User: The target is an Hsp20 family protein from Candidatus Lokiarchaeota archaeon.

Target sequence: MTESIKSEEKPSVEKVEENKPRKRVFTPEFCSYTNEEGNGYLMEIELPGVDKDDILLKMNDENIFITGETDVIRYIGSYALCCPIEPKEARAIYKNGLLKIQAPFKEIELNTIDINVE

Starting binder: NPPAVRATLEFDDRGRRAVVQFQRYPLGGNSADIQVPPADFNVSDEEIDRGFDRIRRDFSRDFVDRMRRKFREIVRRR

Folding the sequences together gives this model.
């Protein structure tokens, strides 16, 4: 009777394998433009070869963060938006390596006060 | 993720401005932001081509050509 196969994982071996960053890192090409109504953005991010389930898309009212990955490329992008948007209303569709996002501009709250002229 | 290169194109029509801002990133890739006023915006094809030709050496040729076409489409649809 022999003991089971020695398949105990060693932490040092795992560290060695993690010390092998092979993928080229690339900032995806990105375009944003105002919609026809002038009340929102249309945005396009090129992620050729990325599977939809590997896309991580995060947005707040002023920024977009995107990651994705193929066998040979790691996509990392961080883009500041010129005009604030409402991320809770954003919609994203991915097809043929192109991520399309639409979002309305955030409503402007006019916090104004009268300035006394002396 | 600061860009390595920035360029801005501006077009004027009757005191209104359309702006295209380009960036190129150290890790490759380009981006552009195209802002066109919501009302009619008139700019000739010659003006568009002159503007985009000024910056094409600093950015990917294919990307600049795609953004030129996108800008023209936006302008012609308004």
């Amino acid at each position: 009777m022999t003991e089971s196969i020695k398949s105990e994982e060693k932490p040092s071996v795992e560290k060695v394998e993690e010390n092998k960053p092979r993928k080229r890192v690339f900032t995806p090409e990105f375009c944003s433009y105002t919609n026809e109504e002038g009340n929102g953005y249309l945005m396009e991010i090129e992620l050729p070869g990325v599977d939809k389930d590997d896309i991580l898309l995060k947005m707040n009212d002023e920024n977009i963060f995107i990651t994705g990955e193929t066998d040979v490329i790691r996509y990392i992008g961080s883009y500041a938006l010129c005009c604030p948007i409402e991320p809770k209303e954003a919609r994203a569709i991915y097809k043929n390596g192109l991520l399309k996002i639409q979002a309305p501009f955030k409503e402007i709250e006019l916090n104004t006060i009268d300035i006394n002229v002396e | 993720n600061p860009p390595a290169v920035r360029a801005t194109l501006e077009f004027d029509d009757r005191g209104r401005r359309a702006v295209v801002q380009f960036q190129r990133y150290p890790l490759g890739g380009n981006s552009a932001d195209i802002q066109v006023p919501p009302a009619d915006f008139n700019v000739s094809d010659e003006e568009i081509d002159r503007g985009f030709d000024r910056i094409r050496r600093d950015f990917s040729r294919d990307f600049v050509d795609r953004m030129r076409r996108k800008f023209r489409e936006i302008v012609r649809r308004r």

Every structure and outcome here is predicted, and none is measured.

What does Asn30Ile + Asp33Gln + Ile34Tyr do to the binder?

Advisor: It is expected to be a much weaker binder. All three sit in the binder's third strand. Ile30 loses the hydrogen bond to target Glu29, while Gln33 trades bonds to target Ser32 and Tyr41 for the backbone of Ala80 and Cys82. Tyr34 stays against target Tyr33. The lost polar contacts may outweigh the gains.

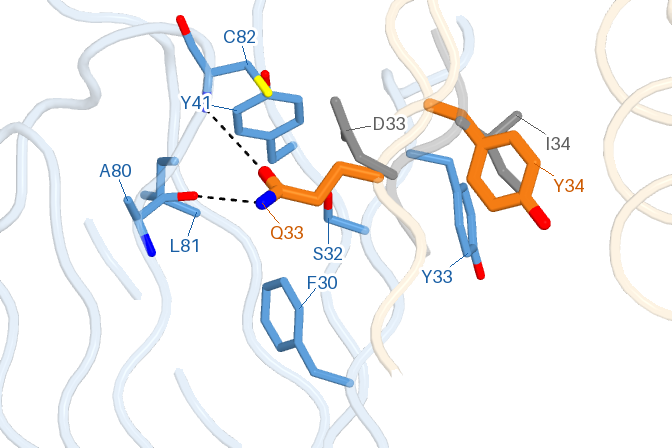
Asp33Gln and Ile34Tyr near target Ser32, Tyr33, Tyr41 and Cys82, with old side chains gray, new ones orange and target residues blue. Here and below, any dashes link polar atoms that lie close in one sampled model; the text goes by what most predictions agree on, which may be fewer bonds.

User: What about Tyr25Met + Ser60Trp + Arg78Lys?

Advisor: This is computed to be strongly unfavorable, with no reliable placement of the binder. Tyr25, in the second strand, rested against target Thr27 and Tyr79, whereas loop residues Ser60 and Arg78 only grazed the target. Losing the ring is a plausible cause.

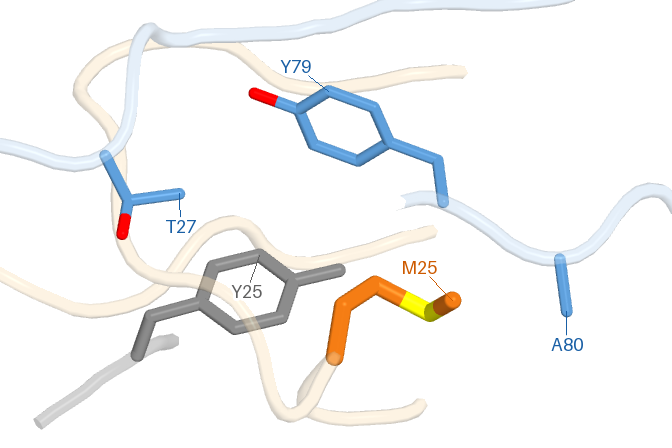
Tyr25Met overlaid on the earlier pose, beside target Thr27 and Tyr79.

User: And Phe63Asp + Lys70Gln + Ile74Ala?

Advisor: A far weaker binder is expected, and its position is uncertain. In the binder's second helix, Phe63 touched target Glu29, Lys70 paired with Glu44, and both Lys70 and Ile74 leaned on Tyr33. The changes remove hydrophobic bulk and a positive charge, and Asp63 might repel Glu29.

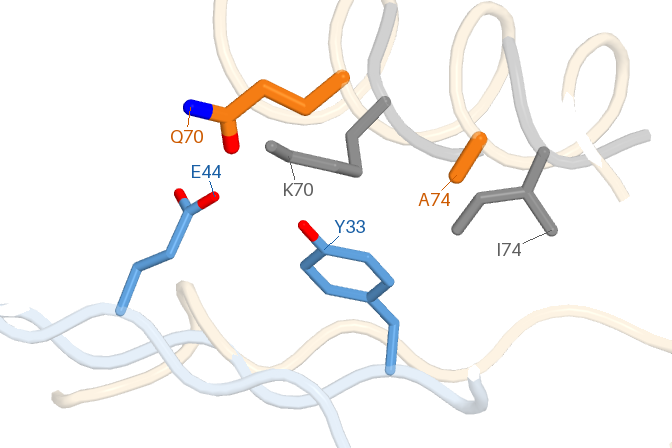
Lys70Gln and Ile74Ala superimposed on the earlier pose, with target Tyr33 and Glu44.

User: How does Asn30Asp + Gln35Trp + Arg66Ala fare?

Advisor: It is computed to be highly unfavorable. Ala66 gives up salt bridges to target Glu29 and Glu46, and Asp30 loses its hydrogen bond to Glu29. Trp35 contacts target Thr34 and Cys83 instead of Tyr41 and Cys82. A more negative binder probably suits these glutamates poorly.

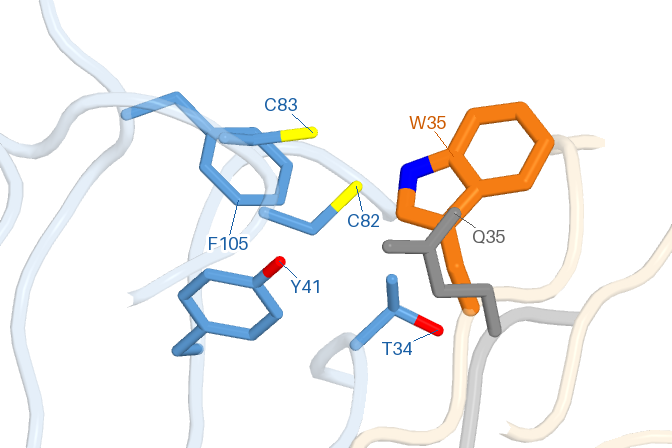
Gln35Trp among target Thr34, Tyr41, Cys82 and Cys83.

User: What happens with Gly29Met + Asn30Glu + Arg78Asn?

Advisor: The result is expected to be a much weaker binder, with no dependable binding arrangement. Gly29 lay near target Phe26, Thr27 and Glu29, where methionine may lack room. Glu30 puts an acid where asparagine bonded to Glu29. Arg78 had little contact to lose.

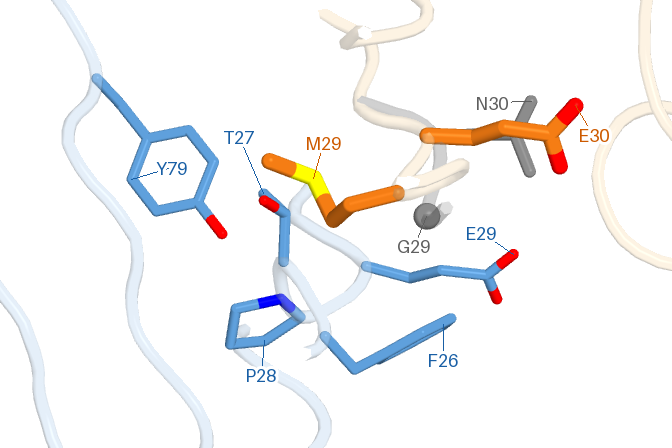
Gly29Met and Asn30Glu laid onto the earlier pose, near target Phe26, Thr27 and Glu29.

User: What does Ala32Phe + Ile34Leu + Gln35Leu give?

Advisor: This is expected to be a stronger binder and becomes the running best. Phe32 adds contact with target Cys31, Leu34 stays on Tyr33, and both keep their backbone pairing. Leu35 exchanges a hydrogen bond for packing across target Thr34, Tyr41, Cys82 and Cys83. Extra nonpolar burial probably outweighs the polar contacts lost, including Asn30's to target Glu29 and Arg66's to Glu46, though no single change can be credited.

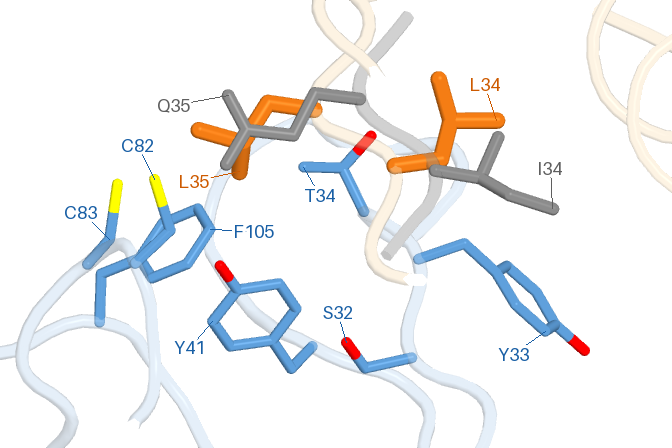
Gln35Leu and Ile34Leu with target Tyr33, Thr34, Tyr41 and Cys82.

User: And Gln21Tyr + Ser31Ala + Asp33His on top of that?

Advisor: The set is computed to be favorable and carries forward into the running best. Tyr21, in the second strand, settles against target Cys82, which glutamine only brushed. Ala31 keeps contact with target Phe30, and His33 adds its ring there while preserving the hydrogen bond to Ser32. Better coverage of these hydrophobic residues may explain the gain, despite Leu35 leaving target Thr34 and Cys83.

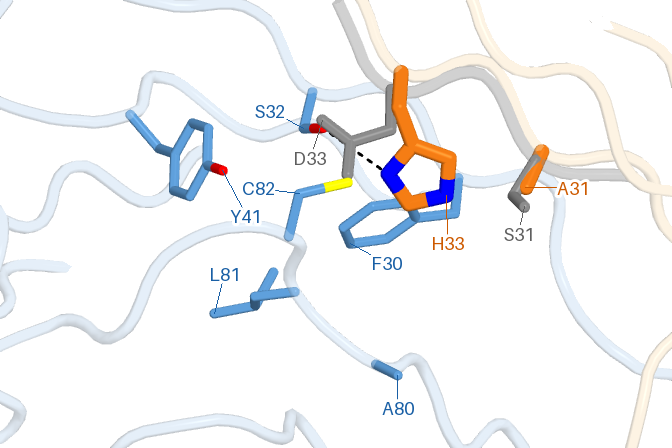
Asp33His and Ser31Ala near target Phe30, Ser32 and Tyr41.

User: What about Leu27Tyr + His33Ser + Leu35Tyr?

Advisor: Against the running best, a far weaker binder is expected. Loop residue 27 stops touching target Phe26, Ser33 keeps the bond to Ser32 but loses Phe30, and Tyr35 moves from Tyr41 and Cys82 to Phe105. The hydrogen bonds at 27 and 33 survive, suggesting that the lost packing matters.

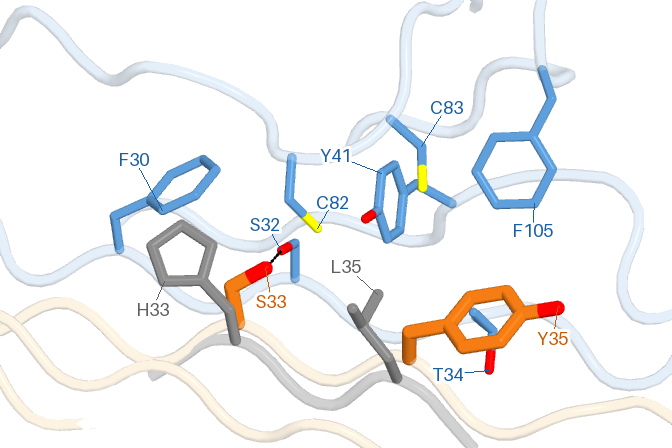
Leu35Tyr and His33Ser with target Phe30, Ser32, Tyr41 and Phe105.

User: How about Asn1Val + Leu34Ile + Arg78Ile?

Advisor: That is computed to be very unfavorable. In the running best, Arg78 hydrogen-bonds to the backbone of target Thr34 and Asn35, which isoleucine's side chain cannot do. Ile34 keeps leucine's contacts and Asn1 was marginal, so the arginine is the likeliest loss.

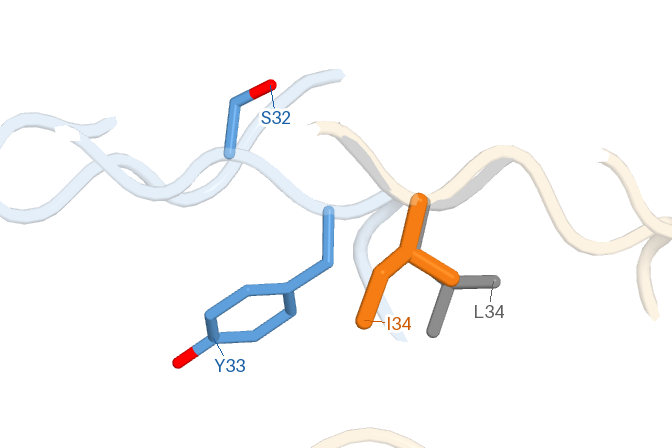
Leu34Ile beside target Ser32 and Tyr33.

User: What does Asn30Glu + Val36Ile + Phe41Pro do?

Advisor: It is expected to be a weaker binder. Glu30 keeps its backbone pairing, and binder position 41 has no steady contact either way. Ile36 loses a backbone bond to target Thr34, although Leu34 and Leu35 gain such bonds. Contacts with target Cys31, Tyr41 and Cys82 drop away, suggesting a slight shift in fit.

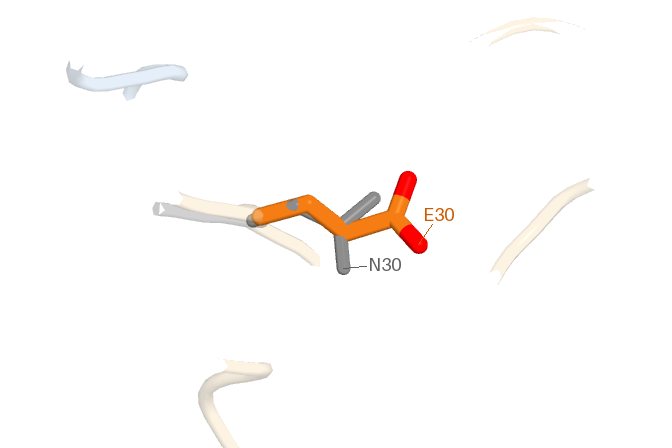
Asn30Glu, with no target residue near enough to draw.

User: And Tyr25Leu + Lys70Phe + Ile74Thr?

Advisor: These changes are computed to be strongly unfavorable, leaving no trustworthy pose. They remove the ring on target Thr27 and Tyr79, the charge paired with Glu44, and part of the hydrophobic surface facing Tyr33. Any of these losses could be responsible.

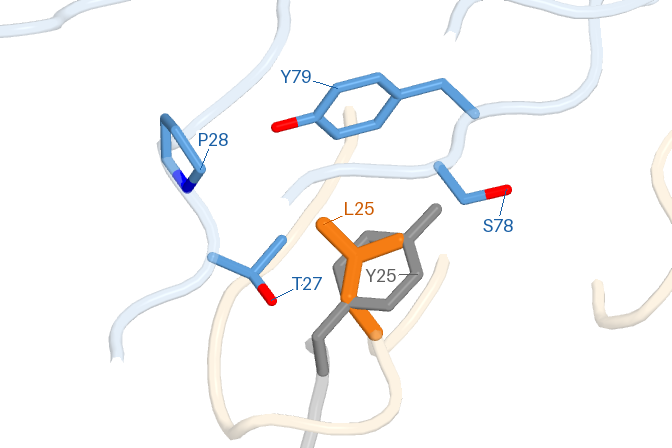
Tyr25Leu near target Thr27 and Tyr79.

User: What comes of Leu34Phe + Phe63Ala + Ile74Glu?

Advisor: A much weaker binder is expected. Phe34 adds contact with target Cys31 and Glu74 still touches Tyr33, but Ala63 no longer reaches Glu29. Binder Leu35 also leaves target Tyr41 and Cys82, perhaps because the larger neighboring ring shifts the strand.

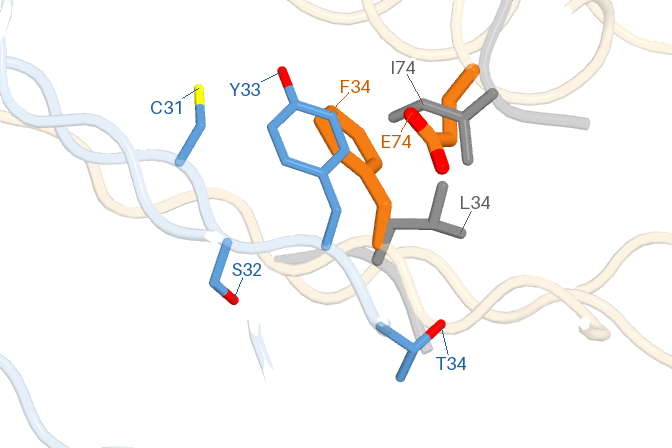
Leu34Phe and Ile74Glu with target Cys31 and Tyr33.

User: How does Asn30His + Phe32Leu + Ile74Ala compare?

Advisor: It is computed to be highly unfavorable. His30 gains hydrogen bonds to target Glu29 and Leu32 stays on Cys31, but Ala74 loses Tyr33. Binder Phe63 also leaves target Glu29, and His33 loses its bond to Ser32. The smaller side chains may support the helix less well.

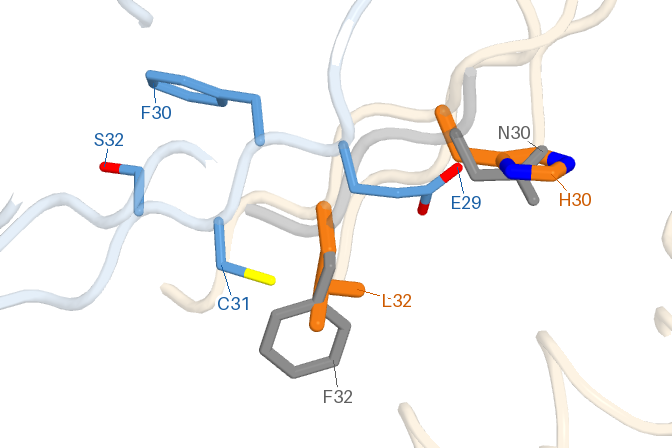
Phe32Leu and Asn30His near target Glu29, Phe30 and Cys31.

User: What about Tyr21Arg + Leu27Met + Lys70Ser?

Advisor: This variant is expected to be a far weaker binder. Arg21 still touches target Cys82, and Met27 shifts from Phe26 to Val25. Ser70 is short and uncharged, losing both target Cys31 and the salt bridge to Glu44. That loss, along with Arg78's bonds to the target backbone, may explain the decline.

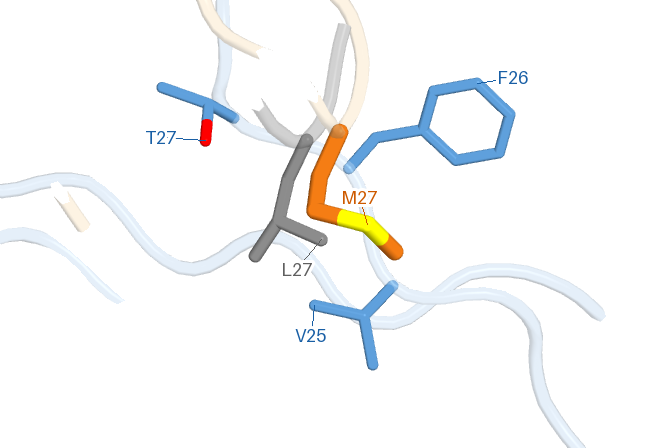
Leu27Met beside target Val25, Phe26 and Thr27.

User: And Leu27Thr + Gly29Ser + Met67Phe?

Advisor: The combination is computed to be very unfavorable. Thr27 loses leucine's contact with target Phe26 and its backbone pairing with the target's own Thr27. Ser29 bonds to that residue through its side chain rather than its backbone, so the strand pairing may be fraying. Phe67 stays on target Cys31, but Phe63 leaves Glu29.

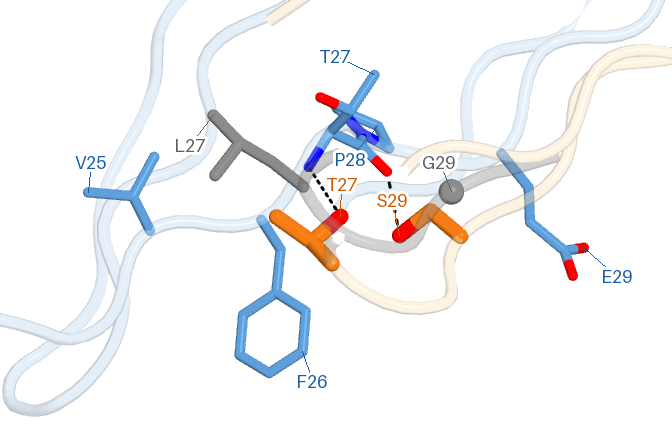
Gly29Ser and Leu27Thr with target Phe26, Thr27 and Glu29.

User: What does Phe32Met + Pro38Arg + Ile74Trp give?

Advisor: It is expected to be a much weaker binder. Met32 keeps its contacts, loop residue 38 moves from target Glu37 and Gly38 to Glu36, and Trp74 reaches Leu42 as well as Tyr33. Meanwhile binder Tyr21 and Leu35 both leave target Cys82, and Leu35 leaves Tyr41. Tryptophan's bulk or the loss of proline's rigidity might displace them.

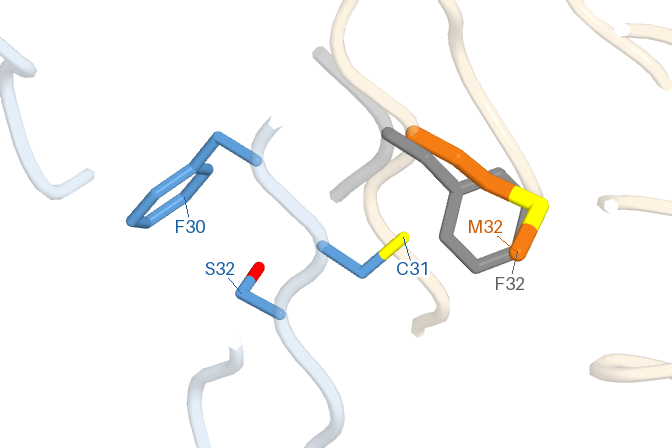
Phe32Met near target Phe30, Cys31 and Ser32.

User: How about Tyr25Trp + Leu27Glu + Leu34His?

Advisor: This is computed to be strongly unfavorable, and the binder cannot be placed reliably. Polar groups replace the leucines on target Phe26 and Tyr33, probably a poor match for those rings. Tryptophan may also not fit where tyrosine met target Thr27 and Tyr79.

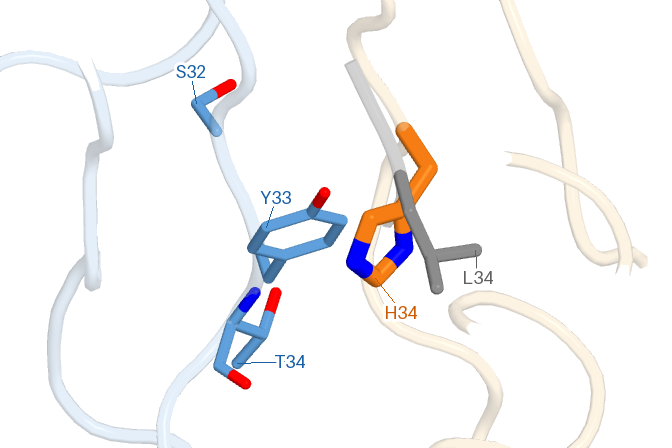
Leu34His beside target Ser32, Tyr33 and Thr34.

User: What happens with Phe32Ala + Leu34Ile + Leu35Asp?

Advisor: A far weaker binder is expected. Ala32 loses target Cys31, and Asp35 gives up Tyr41 and Cys82, only grazing Thr34. Ile34 keeps its contacts, but binder Arg78 loses its hydrogen bonds. Backbone pairing at 32 and 34 persists, which again suggests that it needs hydrophobic support.

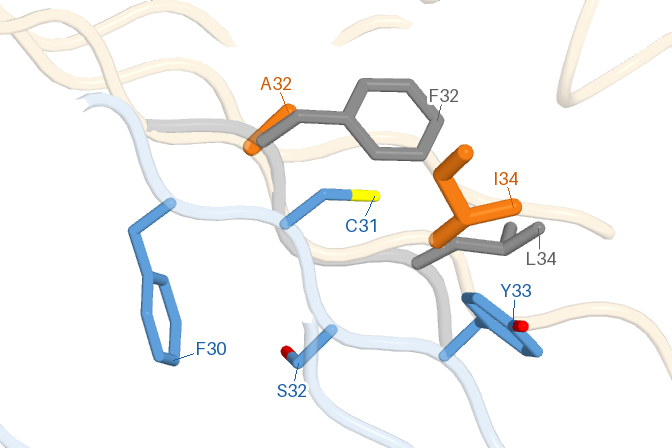
Leu34Ile and Phe32Ala with target Cys31, Ser32 and Tyr33.

User: Which design is best overall?

Advisor: The one from round seven, carrying Gln21Tyr + Ser31Ala + Ala32Phe + Asp33His + Ile34Leu + Gln35Leu. It is expected to be a stronger binder than the start, and its interface is predicted with confidence.

Final binder: NPPAVRATLEFDDRGRRAVVYFQRYPLGGNAFHLLVPPADFNVSDEEIDRGFDRIRRDFSRDFVDRMRRKFREIVRRR

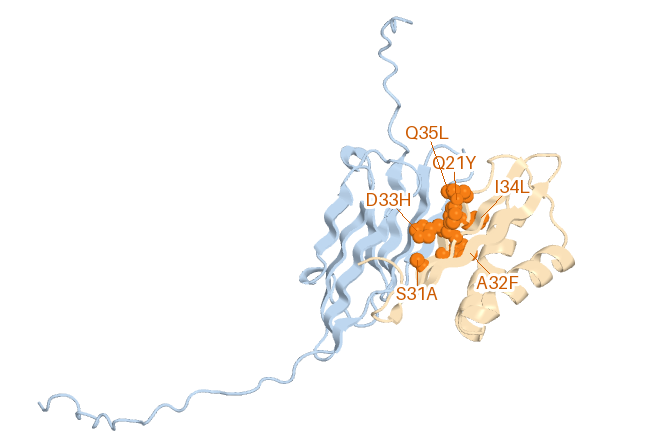
The whole final complex, target pale blue and binder pale orange, with side chains that differ from the start as orange spheres.

User: What does this target want from a binder?

Advisor: The predictions favor a strand that pairs with the target backbone at Thr27, Phe30, Ser32 and Thr34, supported by close packing. That means binder Phe32 on target Cys31, Leu34 on Tyr33, Leu35 on Tyr41 and Cys82, and Ala31 and His33 on Phe30. At the flanks, they favor binder Tyr21 on target Cys82, Tyr25 on Thr27 and Tyr79, Leu27 on Phe26, and glycine at 29.

From the helix, they favor hydrophobic Phe63, Met67 and Ile74, with positive Arg66, Lys70 and Arg77 facing target Glu29, Glu44 and Glu36. Binder Arg78 adds hydrogen bonds to the target backbone.

They disfavor removing those charges, adding acids near target Glu29, replacing the binder's Tyr25, Leu27 or Ile74, and putting large rings or an acid at 35. Because every round combines changes, each preference for a single position remains an inference.